Residue substitutions in a 65-residue minibinder against an ABC transporter ATP-binding protein

The target is the ABC transporter ATP-binding protein from Candidatus Portiera aleyrodidarum, possibly one domain of it.
Target sequence: MPTSTLFLIEKPYLAIDSLRQVIAYPNKVKYSSQKNMELIFKLCKMDTLINELDCVCNWAQIFSGREQQIIYFARALISKPKLNFFDRASSFLDIEIEQYLYDVLIYYLPTTTLVIFSHKRSDYKFHVRIVDLRTLNQYAR
Starting binder: MPRSRRRRLVSFKAGPRANVIILGPPDLSEEEKEEAARYIEEMAERYGIPPEELEEIKREVARAQ

Co-folded model of the target and the binder:
Amino acid sequence: MPTSTLFLIEKPYLAIDSLRQVIAYPNKVKYSSQKNMELIFKLCKMDTLINELDCVCNWAQIFSGREQQIIYFARALISKPKLNFFDRASSFLDIEIEQYLYDVLIYYLPTTTLVIFSHKRSDYKFHVRIVDLRTLNQYAR
Amino acid sequence: MPRSRRRRLVSFKAGPRANVIILGPPDLSEEEKEEAARYIEEMAERYGIPPEELEEIKREVARAQ
């Protein structure tokens, strides 16, 4: 069962800890099986980091703003919240990766409500992709 | 286990400086709706979202699917 609401702001909180712990935040690392972690890393295009999973580092200084924002999507996949707010939480992502990652959340978190606020991507890509969910061709875009 | 592949999705511009995308939910408790409303109000001030759009966002987040 999803247990809570996630409020994701533009600048994530990344503790100095193992990447495994950083990805699980705010949840405690539990039995997220190795296979589940591998799947999440693959879905989030982070598979090159799987060998770093137990490395304790200052990930906030190692990861770019873009990479830090990708962590939010991994966290959402682990947490499975009922409600997930994104307050400019994908602002550093290019449009293609941003759309892909939200599509991942839409597919894998069918009972989660997403509420996304952004300043400028008022345009076309999100609008077209999302509207087409009403059509028979869900893969058009 | 629910199988909602056809999720309600709302996307609109909420004033000149904001885009809002809401992918609709299962039922929220009254406490969860109130918490969401307070946060949406805070975002409305931060983003300069006009009152009409603010109420639309609240309405969409509170709607059961």
The structures are computed models, and every effect on binding reported here is likewise a calculated estimate, not a laboratory measurement.

In simulations of the complex with the target, the P26E/I40V mutant is predicted to bind less favorably than the best design so far, which at this point is the starting binder, and it is set aside. Pro26, in a binder loop, packs against the target's Thr111, and Ile40, on the binder's first helix, packs against the target's Phe85. The model of the mutant is too uncertain to show what replaces these contacts. One plausible reason is that Glu26 puts a charge where a nonpolar side chain had sat, but the two substitutions are not separated.

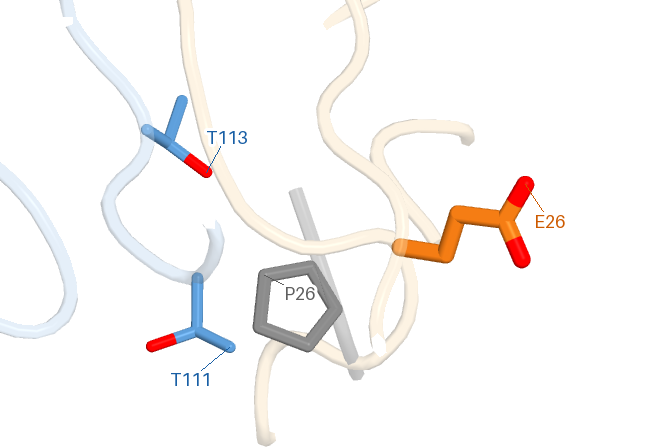
Close-up of P26E laid onto the earlier design's pose, with the old side chain in gray, the new one in orange and target residues Thr111 and Thr113 in blue. In every panel, a dashed line is a polar contact in that particular model; some don't hold up in repeat predictions, and the text doesn't count them.

Scoring N19A/V20E/M43Q suggests poorer predicted binding to the target, so the starting binder remains the best design so far. On the binder's second strand, Asn19 pairs backbone to backbone with the target's Ser118 and packs on Arg121, while Val20 packs on Phe117. Met43, on the first helix, lies against the target's Asp87 and Phe117. The mutant's own contacts cannot be read reliably. V20E and M43Q both bring polar groups to Phe117, which may be unfavorable there.

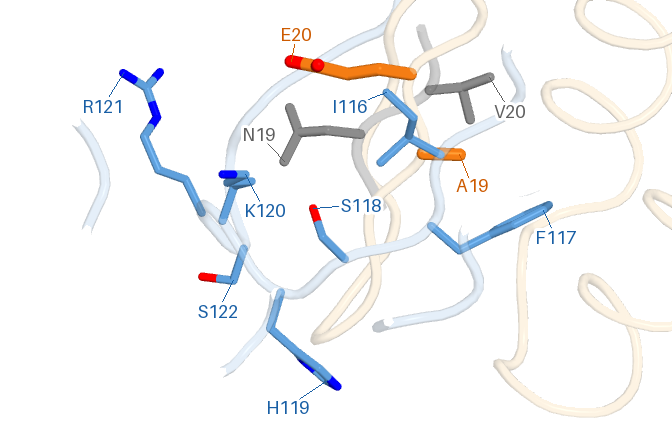
Close-up of N19A and V20E, with target residues Ile116 to Ser122.

The binder with L28F should bind the target less avidly than the best design so far, according to the model, and it is not kept. Leu28 sits in the loop before the first helix and makes only slight contact with the target's Lys82. Phenylalanine is larger and aromatic, but its placement is not predicted with confidence, and so little contact is made beforehand that the contacts do not explain the result.

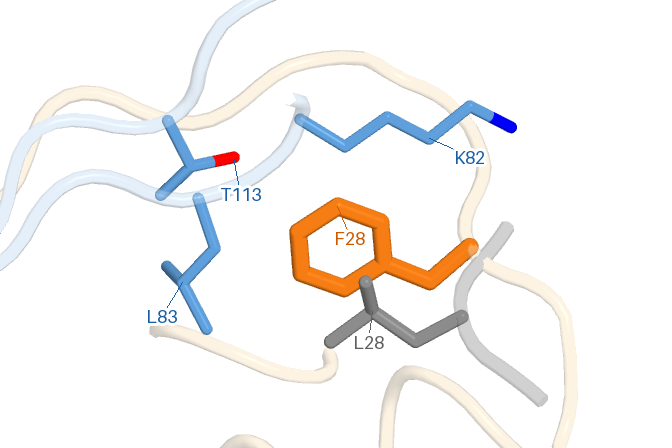
Close-up of L28F, with target residues Lys82, Leu83 and Thr113.

The next mutant is R5K/L23E/L28Y, and it is predicted to hurt binding to the target by a large margin; the starting binder stands. Leu23, on the second strand, packs on the target's Ile106 and Leu114 and pairs with Leu114 through its backbone. Arg5 and Leu28 only graze the target, at Tyr107 and Lys82 respectively. No dependable model of the new contacts is available. A charged glutamate is a poor match for the nonpolar Ile106 and Leu114, which may account for part of the drop.

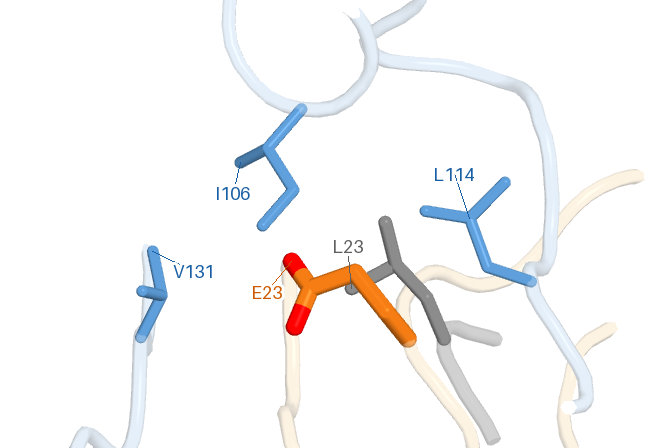
Close-up of L23E, with target residues Ile106, Leu114 and Val131.

Mutant V20R/I21W/Y47T is classified, by prediction, as strongly affinity-reducing, and it is discarded. Val20 packs on the target's Phe117. Its neighbor Ile21 pairs with Ile116 through the backbone and packs on Ile116 and Phe126. Tyr47, on the first helix, hydrogen-bonds to the target's Asp87 and to the backbone of Phe117, and packs on Phe117, Ser118 and His119. The new arrangement is unresolved. Threonine is much smaller than tyrosine and has no ring, so Y47T probably gives up much of that contact, though the other two substitutions may matter as well.

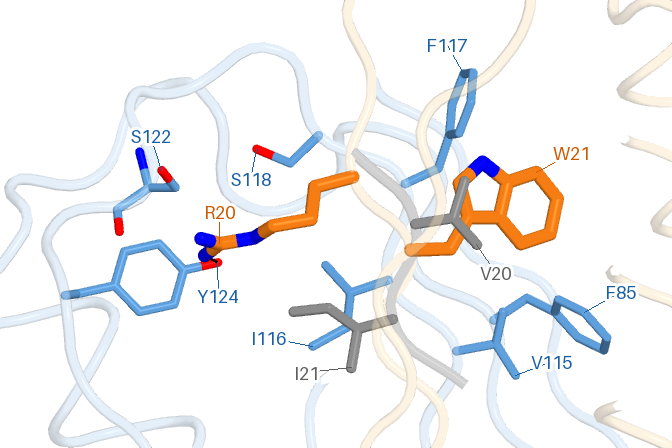
Close-up of V20R and I21W, with target residues Phe85, Val115 to Ser118, Ser122 and Tyr124.

In simulations of the complex with the target, the Y39V mutant is predicted to bind more favorably than the best design so far and takes its place. Tyr39, on the first helix, packs on the target's Phe7 and Phe85, and Val39 still packs on both. The binder shifts in the model: Glu35 leaves Phe7 to pack on and hydrogen-bond with the target's Thr5, and Ala36 gains contact with Leu83, while Pro26 loses Thr111 and Ile40 loses Phe85. A likely reason is that the smaller, wholly nonpolar valine suits the two phenylalanines.

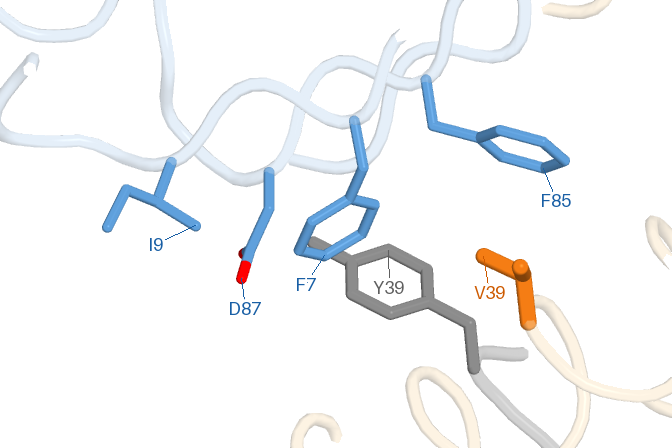
Close-up of Y39V, with target residues Phe7, Ile9, Phe85 and Asp87.

Scoring I21N/M43E/E60D suggests much poorer predicted binding to the target, so the Y39V design is retained. Ile21 pairs with the target's Ile116 and packs on Ile116 and Phe126. Met43 packs on Phe7, Asp87 and Phe117. Glu60, on the second helix, has no steady contact with the target. The mutant's interface is not modelled reliably. M43E would place a negative charge near the target's Asp87, also negative, and this may weaken predicted binding, but the share owed to I21N is unknown.

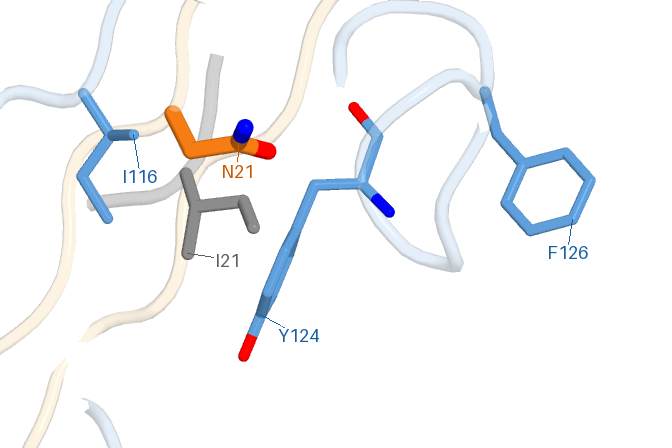
Close-up of I21N, with target residues Ile116, Tyr124 and Phe126.

The binder with N19Q/I57M is predicted to bind the target far less avidly than the best design so far, and it is dropped. Asn19 pairs with the target's Ser118 through the backbone, and its side chain hydrogen-bonds to the backbone of Lys120. Gln19 keeps the pairing but loses the second bond. Residue 57, on the second helix, makes the same light contact with Phe117 as isoleucine or methionine. Elsewhere, Ile22 gains Val115 and Pro26 gains Thr113, while Tyr47 loses Ser118. The longer glutamine may fit less well beside Lys120, but one lost bond hardly explains so large an effect.

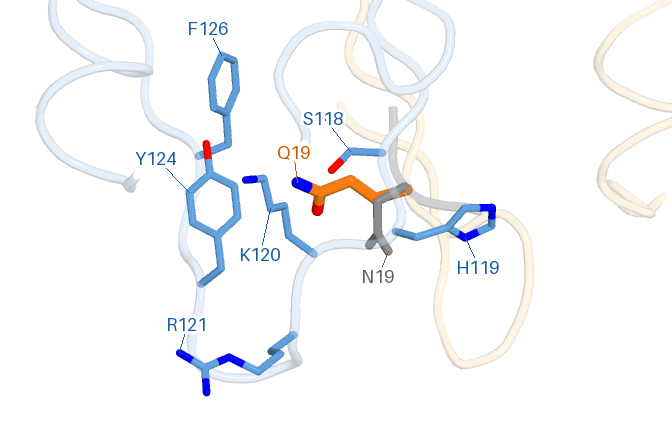
Close-up of N19Q, with target residues Ser118 to Arg121, Tyr124 and Phe126.

Consider P25A next: it is predicted to help binding to the target, and it is carried forward as the new best design. Pro25, in the loop after the second strand, has only light contact with the target's Pro110, Thr111, Thr112 and Thr113. Ala25 packs on Thr111 and Thr112, and its backbone forms a hydrogen bond to Thr113. The smaller side chain is perhaps easier to accommodate against this run of threonines, and the added contacts agree with the predicted gain.

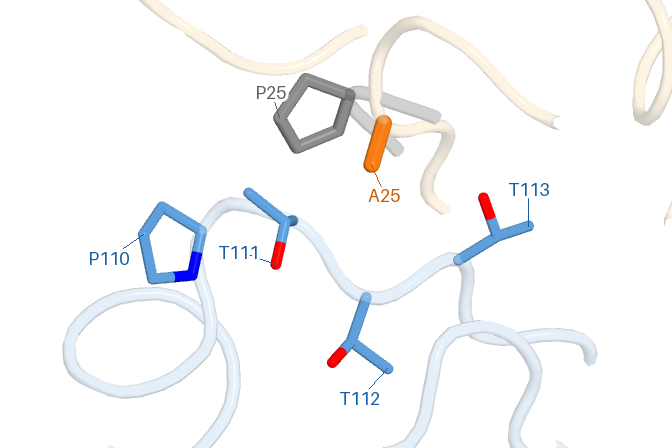
Close-up of P25A, with target residues Pro110 to Thr113.

Mutant I22L is classified, by prediction, as strongly affinity-reducing, and it is not carried forward. Ile22, on the second strand, lightly touches the target's Leu114 and Val115. Leu22 touches these two and Thr113, again lightly. Leu28 gains packing on Lys82, and Tyr47 loses its packing on Asp87. Isoleucine and leucine are equal in size and polarity, differing only in shape, and these modest changes in contact do not explain the size of the loss.

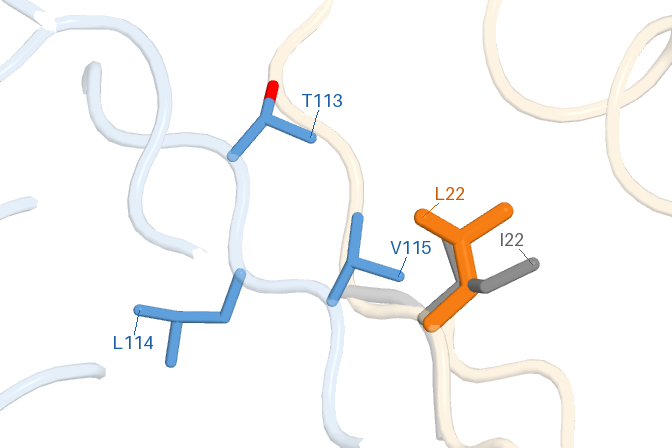
Close-up of I22L, with the old binder laid onto the new pose and target residues Thr113, Leu114 and Val115.

In simulations of the complex with the target, the L23Y/L28H mutant is predicted to bind about as favorably as the best design so far, which is therefore left unchanged. Tyr23 keeps everything Leu23 had: packing on the target's Ile106 and Leu114, and backbone pairing with Leu114. At position 28, leucine packs on Leu83, whereas histidine packs on Lys82 and Thr113 and hydrogen-bonds to Thr113. The pose shifts, and Glu35 gains packing on Leu83. Tyrosine's large, mostly nonpolar ring may be what preserves the contact at position 23.

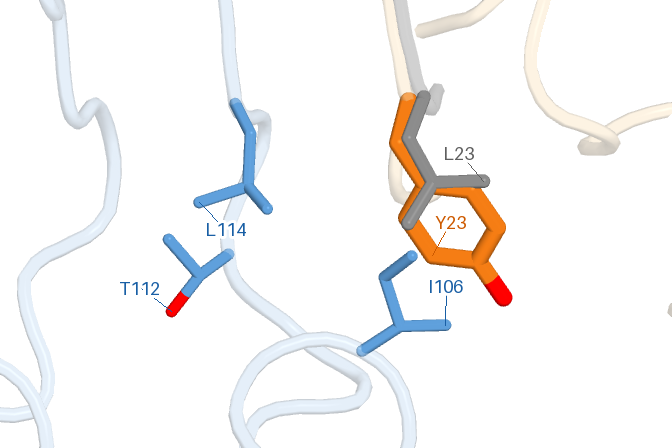
Close-up of L23Y, with the old binder laid onto the new pose and target residues Ile106, Thr112 and Leu114.

Scoring V39R suggests poorer predicted binding to the target, and Val39 is retained. Both side chains pack on the target's Phe7 and Phe85, so the list of contacts does not distinguish them. Their chemistry does: arginine carries a positive charge into a largely nonpolar site, which probably costs more than the contact returns.

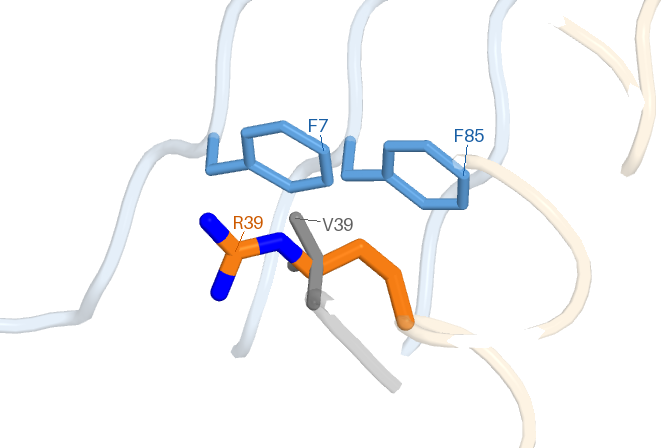
Close-up of V39R, with target residues Phe7 and Phe85.

The binder with K13E/R17D is predicted to bind the target more avidly than the best design so far, and it becomes the new best. Residue 13, on the first strand, has no steady contact with the target before or after. Arg17, in the loop before the second strand, makes a backbone hydrogen bond to the target's His119; Asp17 hydrogen-bonds to His119 and also packs on it. Arg5 and Arg7 gain backbone pairing with Leu133 and Val131, and Arg8 packs on Ile130. In exchange, Leu9 loses Phe126, Asn19 its bond to the backbone of Lys120, and Tyr47 its bond to the backbone of Phe117. The acidic aspartate may suit a histidine, which can carry positive charge.

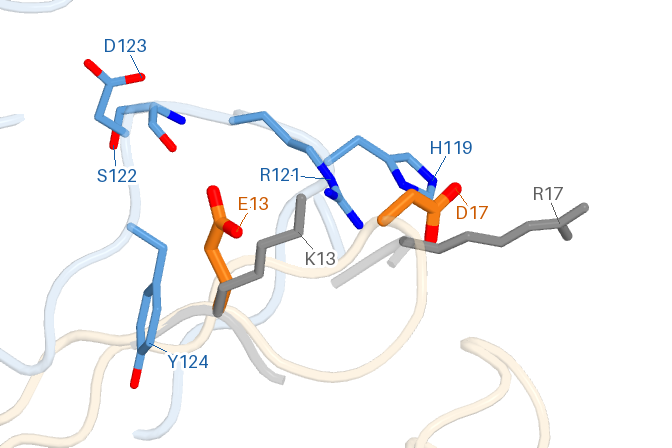
Close-up of K13E and R17D, with the old binder laid onto the new pose and target residues His119 and Arg121 to Tyr124.

The mutant that follows, I21T/A25R/P26Y, is predicted to hurt binding to the target severely, and it is rejected. Thr21 keeps the backbone pairing with the target's Ile116 and still packs on it. Arg25 trades packing on Thr112 for Pro110, keeps Thr111, and adds backbone bonds to Thr112 and Thr113. Tyr26 packs on Thr113, where Pro26 had only touched Lys82 and Pro110. Arg7 also gains a bond to the backbone of Pro110, and Tyr47 gains Arg88. Against this, Asp17 loses its hydrogen bond to His119, Tyr47 its packing on His119, and Arg8 its contact with Ile130. The edited positions lose little contact, so the size of the drop remains unexplained.

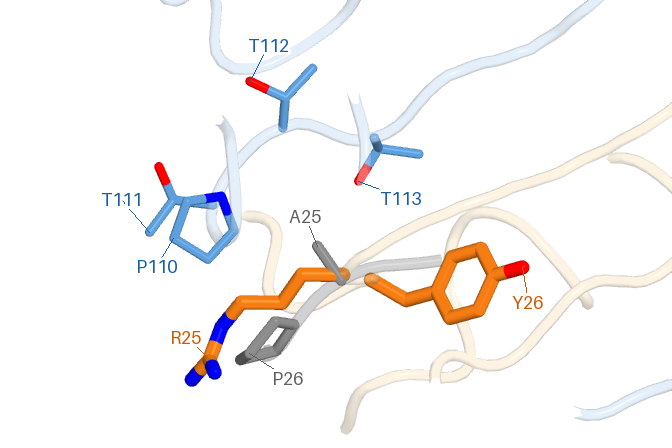
Close-up of A25R and P26Y, with target residues Pro110 to Thr113.

Mutant V10I/P26D/Y47Q is classified, by prediction, as strongly affinity-reducing, and the best design so far is unchanged. Ile10, on the first strand, packs on the target's Val128 just as Val10 does. Asp26 gives up the light contacts of Pro26 with Lys82 and Pro110. Gln47 keeps the hydrogen bond to Asp87 and the packing on Phe117, but no longer packs on Asp87 or His119. Arg7 swaps bonds to the backbone of Ile106 and Leu109 for one to Pro110, and Asp17 loses its bond to His119; Asn19 regains Lys120, and Ile22 gains Val115. Glutamine has no aromatic ring, which may explain the reduced packing at position 47.

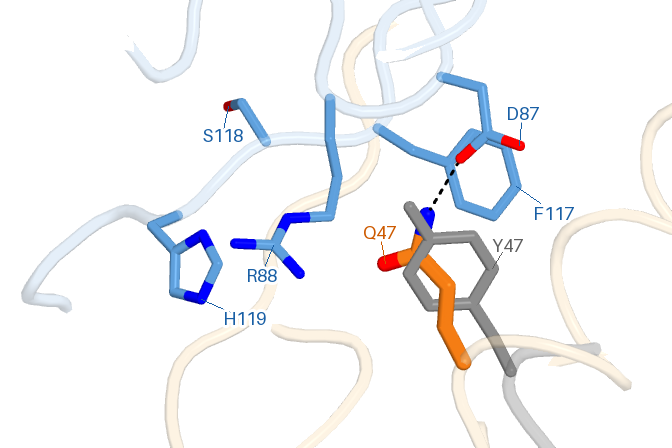
Close-up of Y47Q, with target residues Asp87, Arg88 and Phe117 to His119.

In simulations of the complex with the target, the E13K/L23A/E35I mutant is predicted to bind more favorably than the best design so far and replaces it. Position 13 returns to its original lysine, still without steady contact. Ala23 keeps the backbone pairing and packing with the target's Leu114 but loses Ile106. Ile35, on the first helix, packs on Leu83, giving up the contacts Glu35 had with Thr5. As the pose shifts, Leu9 gains Ile106, Asn19 regains the backbone of Lys120 and Tyr47 regains Ser118, while Arg5, Arg7 and Arg8 lose Leu133, Val131 and Ile130. Nonpolar isoleucine is a natural match for Leu83, though the predicted gain cannot be assigned to any one substitution.

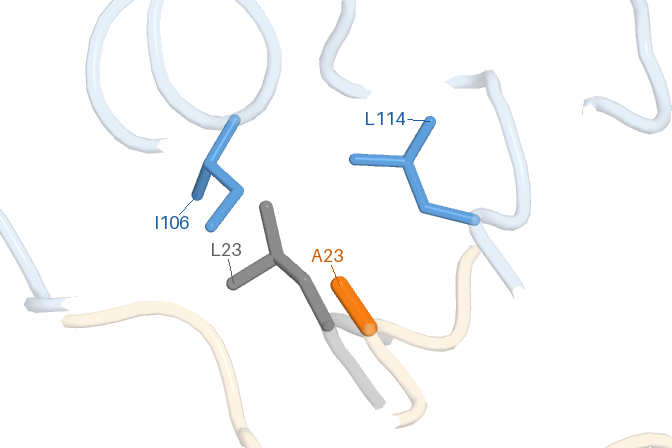
Close-up of L23A, with target residues Ile106 and Leu114.

Scoring R7A/E32D/I40V suggests much poorer predicted binding to the target, and the mutant is not kept. Arg7, in a binder loop, hydrogen-bonds to the backbone of the target's Ile106, Leu109 and Thr112 and packs on Ile106 and Pro110; Ala7 only grazes Ile106. Glu32 packs on Lys82, while Asp32 has just light contacts around it. Residue 40 touches Phe85 and Phe117 lightly in either form. The pose shifts, and Leu9 loses Ile106. Alanine is too small and nonpolar to replace arginine's hydrogen bonds, probably an important part of the loss.

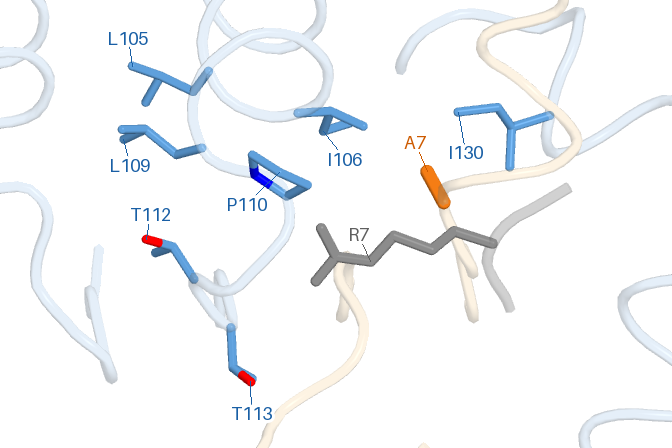
Close-up of R7A, with target residues Leu105, Ile106, Leu109, Pro110, Thr112, Thr113 and Ile130.

The binder with S4Y/L9Y/N19T is predicted to bind the target far less avidly than the best design so far, and it is not adopted. Tyr4 adds only light contact with the target's Ile130 and Val131. Leu9, on the first strand, packs on Ile106, Val128 and Ile130; Tyr9 keeps Ile130, gains Phe126 and loses the other two. Thr19 retains both of Asn19's hydrogen bonds. In the shifted pose Pro26 packs on Thr111, Thr112 and Thr113, but Arg7 loses its packing on Ile106 and its bonds to the backbone of Ile106 and Leu109. The bulkier, more polar Tyr9 may fit this nonpolar patch less well than leucine.

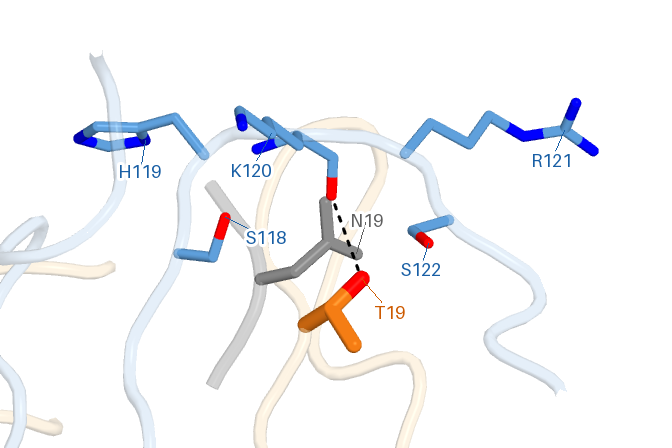
Close-up of N19T, with target residues Ser118 to Ser122.

The best design overall is therefore the E13K/L23A/E35I mutant. It differs from the starting binder by R17D/L23A/P25A/E35I/Y39V and is predicted to bind far better.
Final binder: MPRSRRRRLVSFKAGPDANVIIAGAPDLSEEEKEIAARVIEEMAERYGIPPEELEEIKREVARAQ

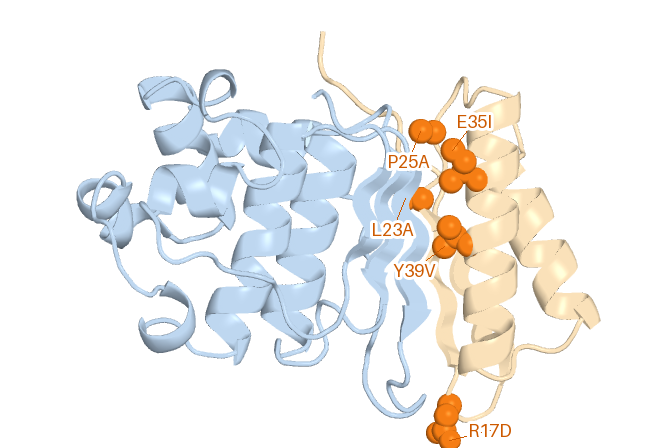
The whole final complex, with the target in pale blue, the binder in pale orange and the side chains that differ from the start as orange spheres.

Taken together, the predictions favor a binder whose second strand pairs with the target's Leu114, Ile116 and Ser118, with nonpolar side chains at position 20 against Phe117 and position 21 against Ile116 and Phe126. Position 23 appears tolerant of size, since alanine, leucine and tyrosine all occur in well-ranked designs, but the one mutant with glutamate there ranks far lower. Isoleucine is preferred to leucine at position 22, for reasons the contacts do not show.

On the first helix, the target's Phe7, Phe85 and Leu83 favor compact nonpolar residues. Valine at position 39 outranks both tyrosine and arginine in single substitutions, while support for isoleucine at position 35 comes only from a combined mutant. Met43 and Tyr47 cover Phe117 and the area around Asp87, and every mutant that replaces either ranks lower, always alongside other substitutions. Arg46 forms a salt bridge with Asp87 in the final model, but was never varied.

In the loops, Arg7 appears valuable for its hydrogen bonds to the target's backbone, and a small alanine at position 25 suits the threonines at 111 to 113. Aspartate at position 17, near His119, is promising but was not tested alone. What the predictions advise against is charge facing the target's nonpolar surface, loss of the long polar side chain at position 7, and phenylalanine at position 28.